User: Which surface of the target, excinuclease ABC subunit C from Actinomycetes, does this nanobody cover?

Target: MAFVYILECSDGSLYTGSTDRDVEHRVWQHNHDDAWAANHTRRHRPVNLVWCASVPDAGRAFALEKQIQGWSRAKKLALIDGRLEDLPALSRSRSGQTP

Starting nanobody: QVQLVESGGGSVQAGGSLRLSCAASGYLSDILFAAWFRQAPGKGDERVAVILIIAGLTNYADSVKGRFTISQDNAKNTVYLQMNSLKPEDTALYYCASEELGRPDDEDLNWGQGTQVTVSS

Here is the predicted structure of the unmutated complex.
Amino acid sequence: MAFVYILECSDGSLYTGSTDRDVEHRVWQHNHDDAWAANHTRRHRPVNLVWCASVPDAGRAFALEKQIQGWSRAKKLALIDGRLEDLPALSRSRSGQTP
Amino acid sequence: QVQLVESGGGSVQAGGSLRLSCAASGYLSDILFAAWFRQAPGKGDERVAVILIIAGLTNYADSVKGRFTISQDNAKNTVYLQMNSLKPEDTALYYCASEELGRPDDEDLNWGQGTQVTVSS
């Protein structure tokens, strides 16, 4: 069992990470632990957890983390806000293919 | 690439129920999300329901909320759309789409060919 999470940083930026451990402890590290925080989150504290999900294993967590990192801000916000219906439209617009 | 095959369409009287199936050629655990769309004759596509498979989160178009339920069966690698309290306005070609986990953003969706649903008054 692993987790993928999104943090909102003090400058309004969104940081995506994953962990096989407790998400709340990982958020604490980002806010308080200079050795284990990411450079971006350390420089833009405080950071707040705005989304997380459990996934079956670390490999899938890494894949989802990297995929979300590549999303537009609009697509990330759709996920954070629970507007799941917007995800396919934001993906499909490039191909235009439908049955 | 994942291939999707829909089934379960047909004709039904208003007020009736149907369950649509979207069978995937691979594991659902390798799919980020799946969605059901519908297209009535002469109209554009309408997004009906979405399931974020990796997390099990769902959402619905307002026109079907409370009547339709999207679900998944990981053992059968199938996504379902349970349609209850059907109305003539629900008549459409229903088709599913998915995005694979681990794919770059803005990649094409995988599309099924669709299954016809006809609701008579």

Expert: It covers a largely helical face, where the target's Leu64, Trp71, Leu84, Leu87 and Pro88 lie among the charged Arg60, Lys75, Glu85 and Asp86. Numbering is sequential along each chain, with no antibody scheme. Every structure and binding change here is a computational prediction, not an observation.

User: How would replacing the binder's asparagine 59 with serine, in CDR2, change the interaction?

Expert: It likely wouldn't change it, so the start remains the running best. Serine loses asparagine's hydrogen bond to the backbone of target Gly82, but still rests against Leu84 and bonds to Glu85. A smaller polar group seems sufficient.

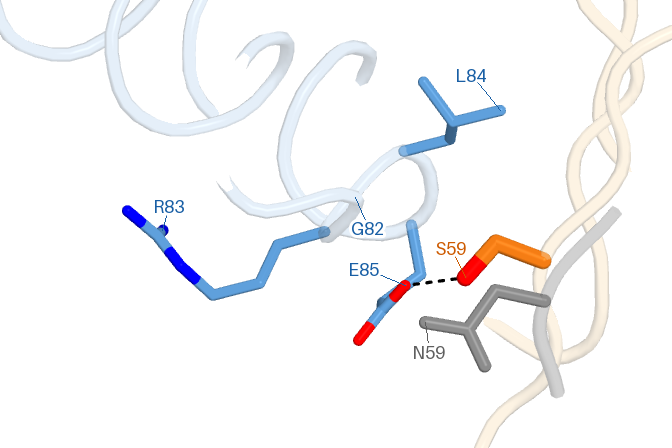
Asparagine 59 to serine near target Gly82, Leu84 and Glu85, with the old side chain gray, the new orange and the target blue. Each close-up shows one of several predicted models, with close polar atoms joined by dashes; the text counts only contacts that most of the models share.

User: Is phenylalanine 33 to methionine in CDR1, with glutamate 99 to isoleucine and leucine 101 to tyrosine in CDR3, an improvement or a regression?

Expert: Neither; it is predicted to perform on par and is not kept. Methionine trades target Pro88 for Leu84 and Leu90 while retaining Leu87, and tyrosine covers Ala63 as well as Leu64. Isoleucine forfeits the salt bridge to target Lys75 and hydrogen bonds to Gln67 and Ser91. Nonpolar gains may offset polar losses.

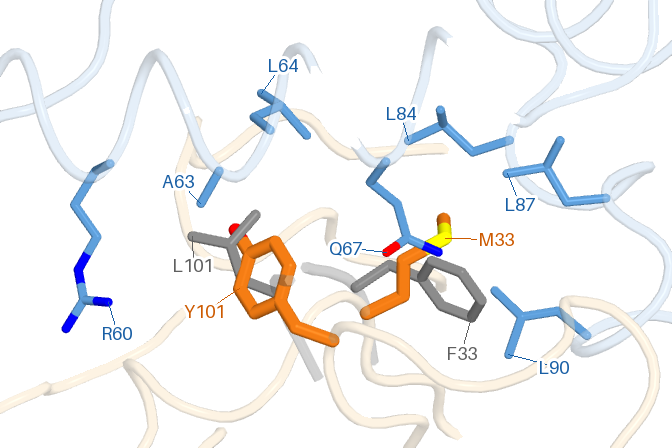
Phenylalanine 33 to methionine and leucine 101 to tyrosine, with target Ala63, Leu64, Leu84, Leu87 and Leu90.

User: Do serine 29 to asparagine and leucine 32 to asparagine in CDR1, plus glycine 102 to serine in CDR3, tend to improve or spoil binding?

Expert: They tend to spoil predicted binding and are dropped. Originally, Ser29 hydrogen-bonds to target Arg60, Leu32 lies against Gln67 and Trp71, and the Gly102 backbone bonds to Gln67. The variant has no reliable placement. A polar group beside the tryptophan is a plausible cost, though no replacement is isolated.

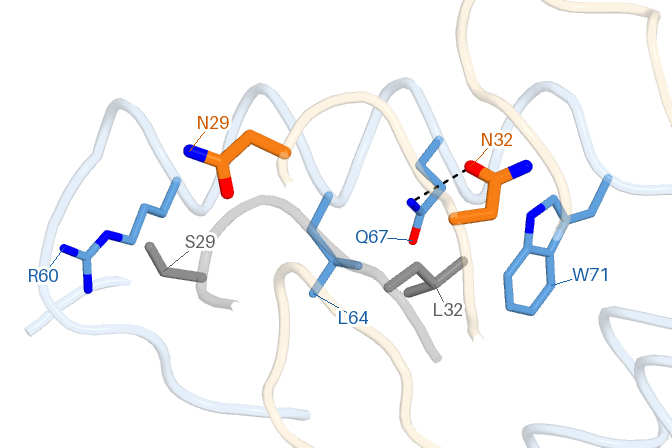
Leucine 32 to asparagine and serine 29 to asparagine, with target Arg60, Gln67 and Trp71.

User: What is the expected affinity change for isoleucine 54 to glutamine, in CDR2?

Expert: A decrease, so isoleucine stays. It nestles against target Val55, Arg60 and Leu64, whereas the glutamine variant finds no convincing pose. In this design, that nonpolar contact seems to help seat the loop.

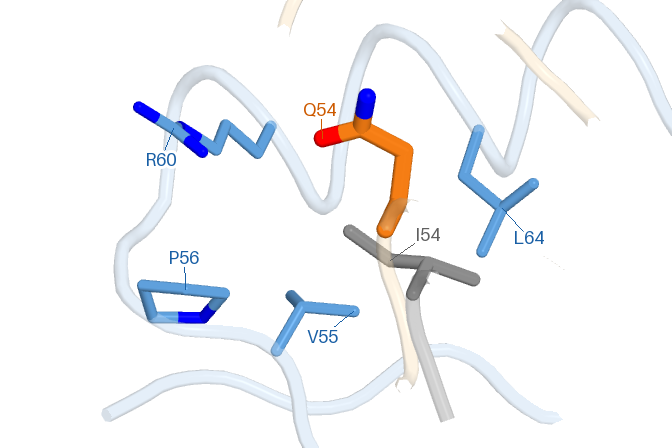
Isoleucine 54 to glutamine, with target Val55, Arg60 and Leu64.

User: How would asparagine 59 to aspartate, with glycine 102 to alanine, change the interaction?

Expert: Probably very little, and neither is kept. Aspartate exchanges the bond to target Gly82 for bonds to the Leu84 and Glu85 backbone, but brings its negative charge close to Glu85, which may cancel any gain. Alanine preserves the backbone bond to target Gln67.

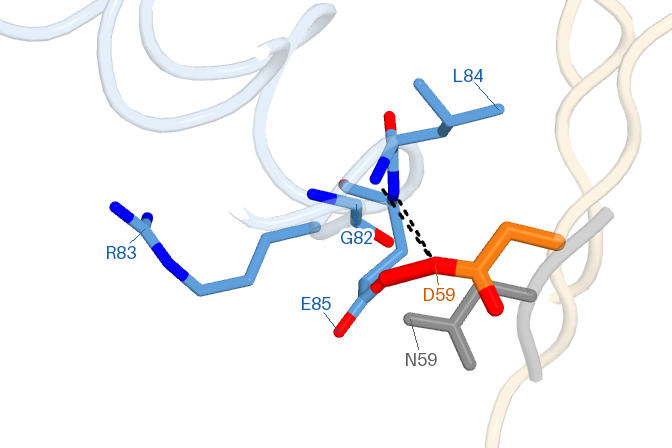
Asparagine 59 to aspartate, with target Gly82, Leu84 and Glu85.

User: Is leucine 101 to glutamine with aspartate 106 to isoleucine, both in CDR3, an improvement or a regression?

Expert: A large predicted regression, so it is discarded. Leu101 leans on target Leu64, Asp106 has no stable contact, and the variant cannot be placed with confidence. Losing the leucine pairing could explain it, but so could a change in loop shape from isoleucine.

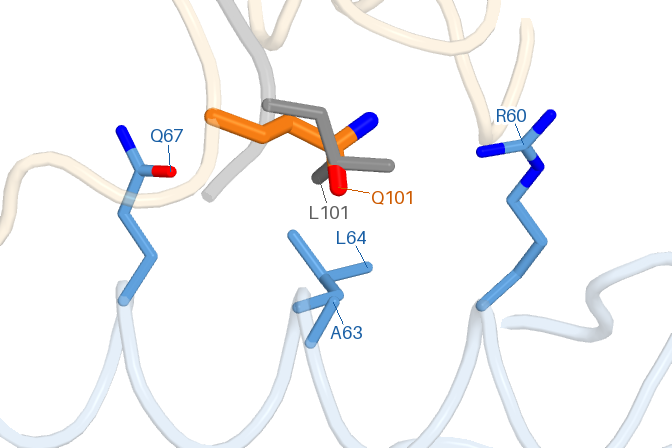
Leucine 101 to glutamine, with target Ala63, Leu64 and Gln67.

User: Does leucine 32 to glutamine alone tend to improve or spoil binding?

Expert: It tends to spoil it in the prediction, and leucine stays. Leucine's contacts with target Gln67 and Trp71 give way to an uncertain pose. With the earlier asparagine variant, this suggests that an amide is a poor partner for the tryptophan ring.

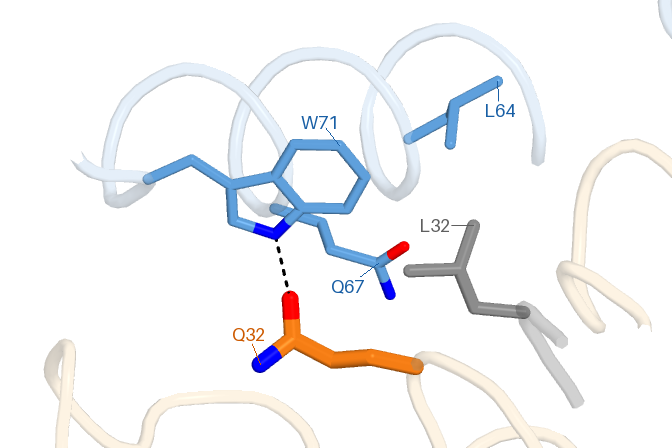
Leucine 32 to glutamine, with target Leu64, Gln67 and Trp71.

User: What affinity change is expected from valine 50 to glycine, isoleucine 54 to glutamine and asparagine 59 to serine, all in CDR2?

Expert: An increase, making this the running best. Gly50 only grazes target Leu84, which valine pressed against, and Gln54 merely brushes its old neighbors. Ser59 now hydrogen-bonds to the backbone of target Gly82, Leu84 and Glu85. Since glutamine alone fares worse and serine alone is neutral, removing valine may let the loop settle differently, but glycine is never tested alone.

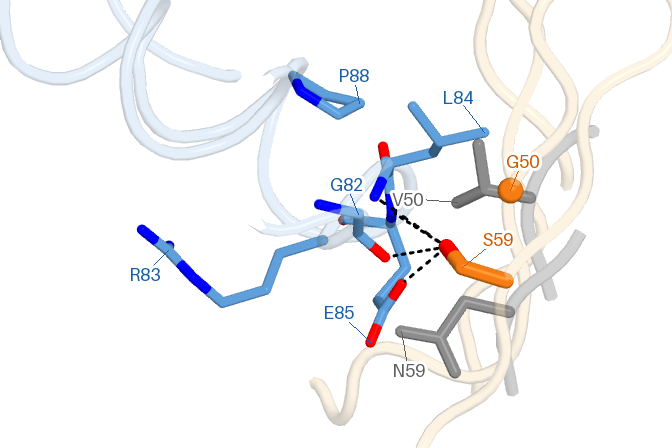
Asparagine 59 to serine and valine 50 to glycine, with target Gly82, Leu84 and Glu85.

User: How would leucine 32 to isoleucine change the interaction?

Expert: It would strengthen it, by prediction, and becomes the running best. Both side chains touch target Leu64, Gln67 and Trp71, while binder Glu99 gains contact with Trp71 and Leu101 shifts from Ala63 toward Gln67. Isoleucine stays nonpolar, and its branching may simply fit better.

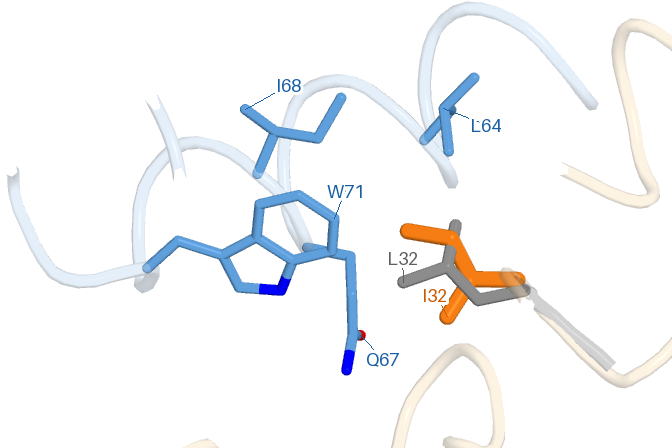
Leucine 32 to isoleucine, with target Leu64, Gln67 and Trp71.

User: Is glutamate 99 to leucine with aspartate 105 to tyrosine, in CDR3, an improvement or a regression?

Expert: A severe modelled regression, and it is set aside. Glu99 forms a salt bridge with target Lys75 and hydrogen bonds with Gln67 and Trp71, while Asp105 sits against Gly70. No dependable pose remains. An earlier variant tolerates losing Glu99, so tyrosine's bulk may contribute.

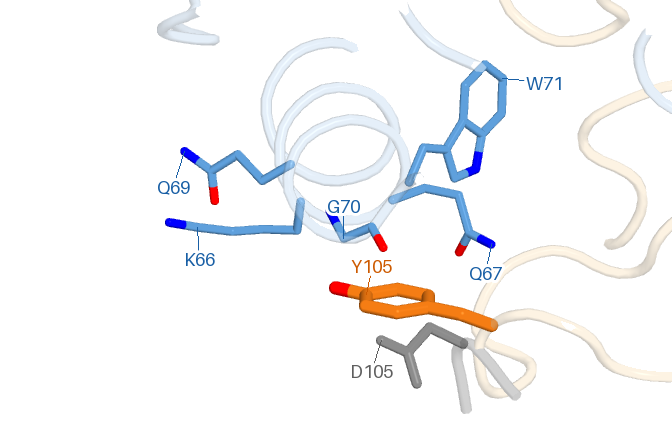
Aspartate 105 to tyrosine, with target Gln67, Gly70 and Trp71.

User: Does phenylalanine 33 to glutamate, with glycine 50 to arginine and alanine 55 to proline in CDR2, tend to improve or spoil binding?

Expert: It is predicted to spoil it badly, so none is kept. Phe33 lies among target Trp71, Leu87 and Pro88, Gly50 skims Leu84 and Glu85, and Ala55 skims Ala53 and Ser54. The variant's pose is unresolved. Buried charge, crowding and a stiffened loop are all possible causes.

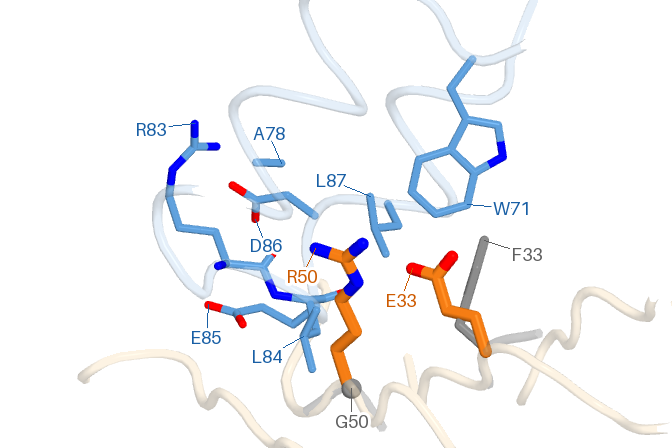
Phenylalanine 33 to glutamate and glycine 50 to arginine, laid onto the earlier design's pose near target Trp71, Leu84, Glu85 and Leu87.

User: What is the expected affinity change for aspartate 105 to glycine?

Expert: A large increase, giving a new running best. Aspartate's contact with target Gly70 disappears, and glycine makes no lasting contact itself. Elsewhere, binder Pro104 reaches target Lys66, Leu101 regains Ala63, and Ile32 trades Leu64 for Ile68. Glycine's small size and flexibility may let CDR3 settle more comfortably.

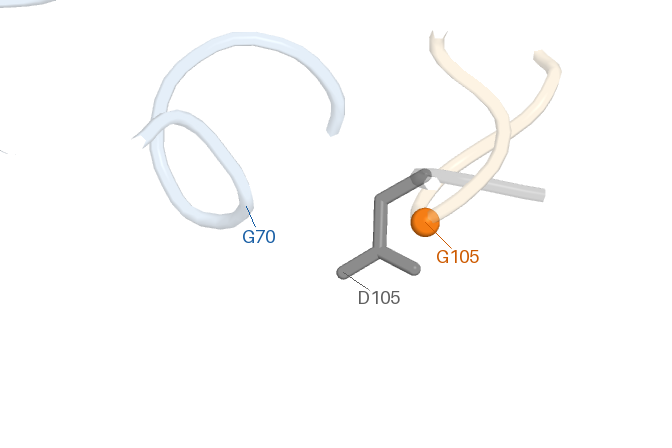
Aspartate 105 to glycine, with target Gly70.

User: How would glycine 102 to serine with aspartate 108 to glutamate, in CDR3, change the interaction?

Expert: It likely wouldn't, and the running best stands. Ser102 turns a light touch on target Gln67 into a backbone hydrogen bond. Glu108 loses aspartate's salt bridge and hydrogen bond with target Arg94 and only brushes Arg92. These changes may balance out.

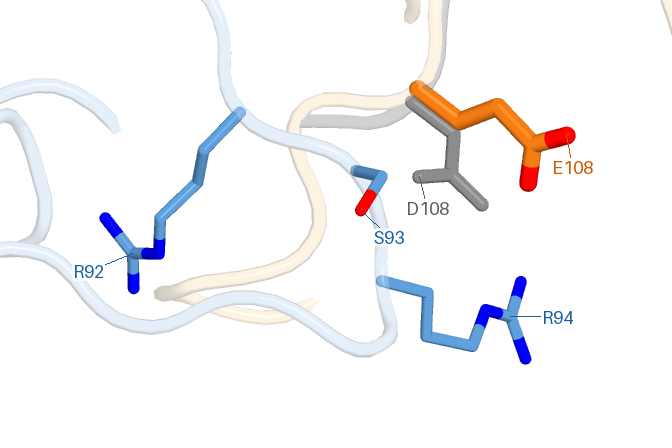
Aspartate 108 to glutamate, with target Arg92, Ser93 and Arg94.

User: Is glycine 102 to aspartate an improvement or a regression?

Expert: Neither; it is computed to be on par, so glycine stays. Glycine grazes target Gln67, and aspartate grazes both Gln67 and Ala63. The side chain seems to have little to grip here.

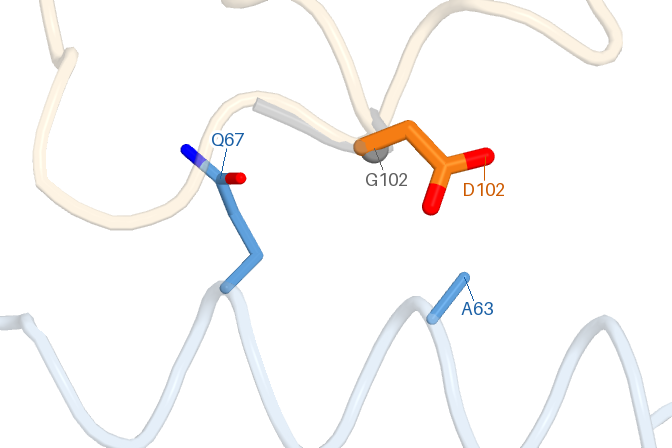
Glycine 102 to aspartate, with target Ala63 and Gln67.

User: Does leucine 109 to glutamine, in CDR3, tend to improve or spoil binding?

Expert: It tends to spoil predicted binding sharply, so leucine stays. Glutamine keeps leucine's contacts with target Pro88 and Ser91 and even adds a hydrogen bond to Ser91, but binder Ile32 loses target Ile68 and Trp71. The extra bond apparently cannot replace nonpolar cover over the proline.

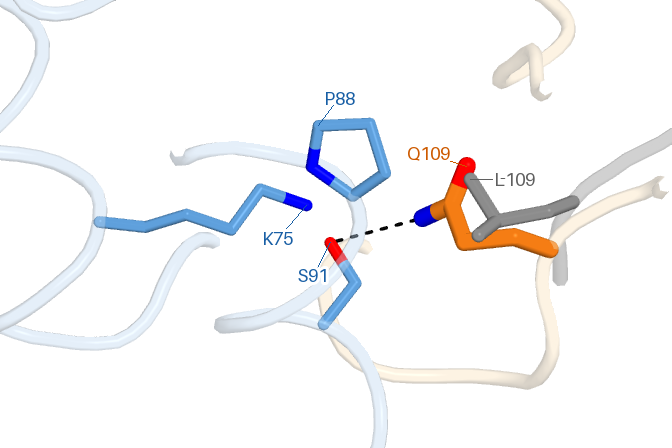
Leucine 109 to glutamine, with target Lys75, Pro88 and Ser91.

User: What affinity change is expected from leucine 101 to isoleucine, proline 104 to glycine and aspartate 106 to arginine, all in CDR3?

Expert: A decrease, and they are dropped. Ile101 still meets target Ala63 and Leu64, and Arg106 retains the backbone bond to Gln67. However, Gly104 loses proline's contact with target Lys66, and binder Asp108 loses its salt bridge to Arg94. A looser loop or the added positive charge could be responsible.

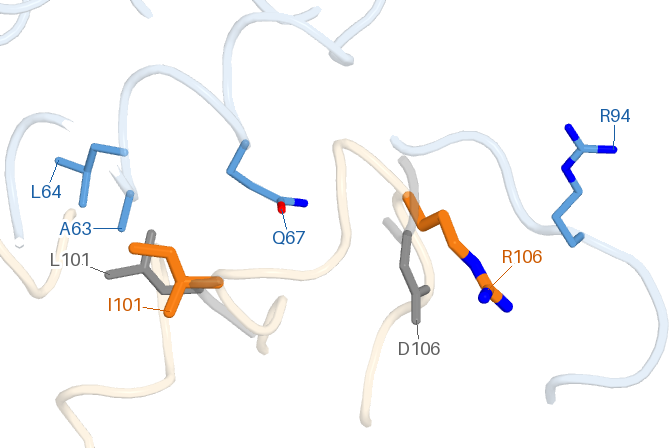
Leucine 101 to isoleucine and aspartate 106 to arginine, with target Ala63, Leu64, Gln67 and Arg94.

User: How would alanine 55 to tyrosine change the interaction?

Expert: It would weaken it greatly in the model, so alanine stays. Tyrosine presses against target Ala53 and Ser54, a strand that alanine only skims, while binder Ile32 loses target Ile68 and Asp108 loses its Arg94 salt bridge. The large ring may nudge the whole nanobody out of position.

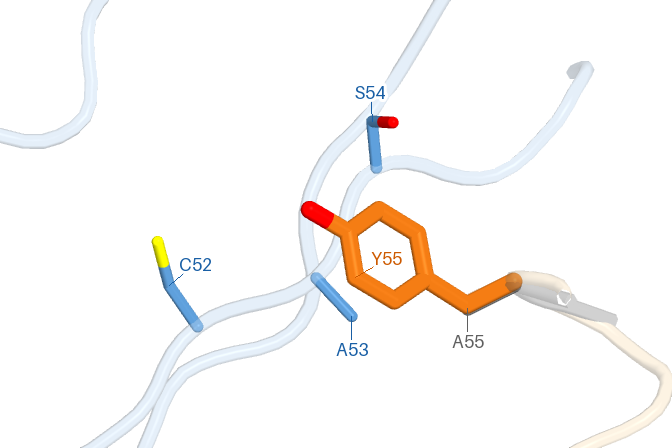
Alanine 55 to tyrosine, with target Cys52, Ala53 and Ser54.

User: Is leucine 101 to phenylalanine with arginine 103 to asparagine, in CDR3, an improvement or a regression?

Expert: A predicted improvement, and it becomes the running best. Phenylalanine extends leucine's contact with target Ala63 and Leu64 to Gln67. Asn103 gives up a backbone bond to target Gln67 and has no persistent contact, but removes a positive charge near Arg94. Broader packing and reduced repulsion could both help, and this round cannot separate them.

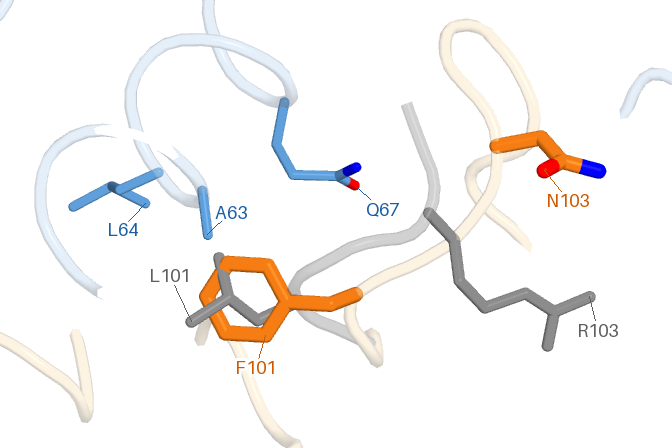
Leucine 101 to phenylalanine and arginine 103 to asparagine, with target Ala63, Leu64 and Gln67.

User: Which design is best overall?

Expert: That one, which carries Ile32, Gly50, Gln54, Ser59, Phe101, Asn103 and Gly105. It is predicted to bind far better than the start, with a confidently modelled interface.

Final nanobody: QVQLVESGGGSVQAGGSLRLSCAASGYLSDIIFAAWFRQAPGKGDERVAGILIQAGLTSYADSVKGRFTISQDNAKNTVYLQMNSLKPEDTALYYCASEEFGNPGDEDLNWGQGTQVTVSS

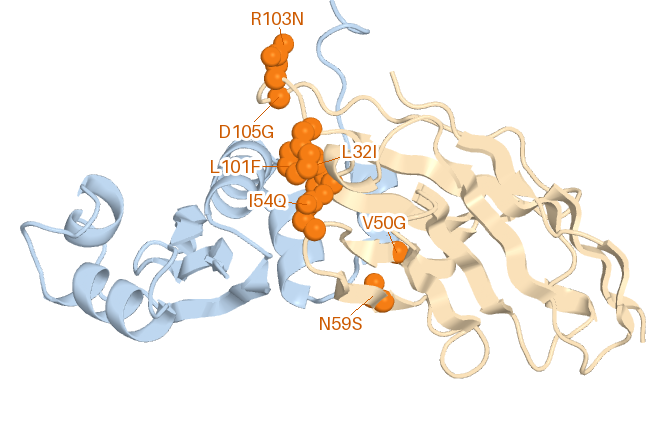
The whole final complex, with the target pale blue, the binder pale orange and side chains that differ from the start as orange spheres.

User: What does this target want from a binder?

Expert: The predictions favor nonpolar side chains over two patches. On one, binder Ile32 meets target Gln67 and Trp71, while Phe101 covers Ala63, Leu64 and Gln67. On the other, binder Phe33 and Leu109 gather around target Pro88, with Phe33 also reaching Trp71 and Leu87.

Polar partners complete the interface. Binder Ser59 hydrogen-bonds along the target's Gly82 to Glu85 stretch, and framework Arg47 pairs with Asp86. Binder Glu99 and Glu107 both pair with target Lys75, and Glu107 also with Arg92.

The predictions also favor small residues at binder positions 55 and 105, and glycine at 50 in company with Gln54 and Ser59, while 102 tolerates several small side chains. They disfavor glutamine at 32 or 109 and a bulky ring at 55. Less certainly, since those replacements come in groups, they argue against polar or charged residues at 33 and 101, and against positive charge in CDR3 near target Arg94.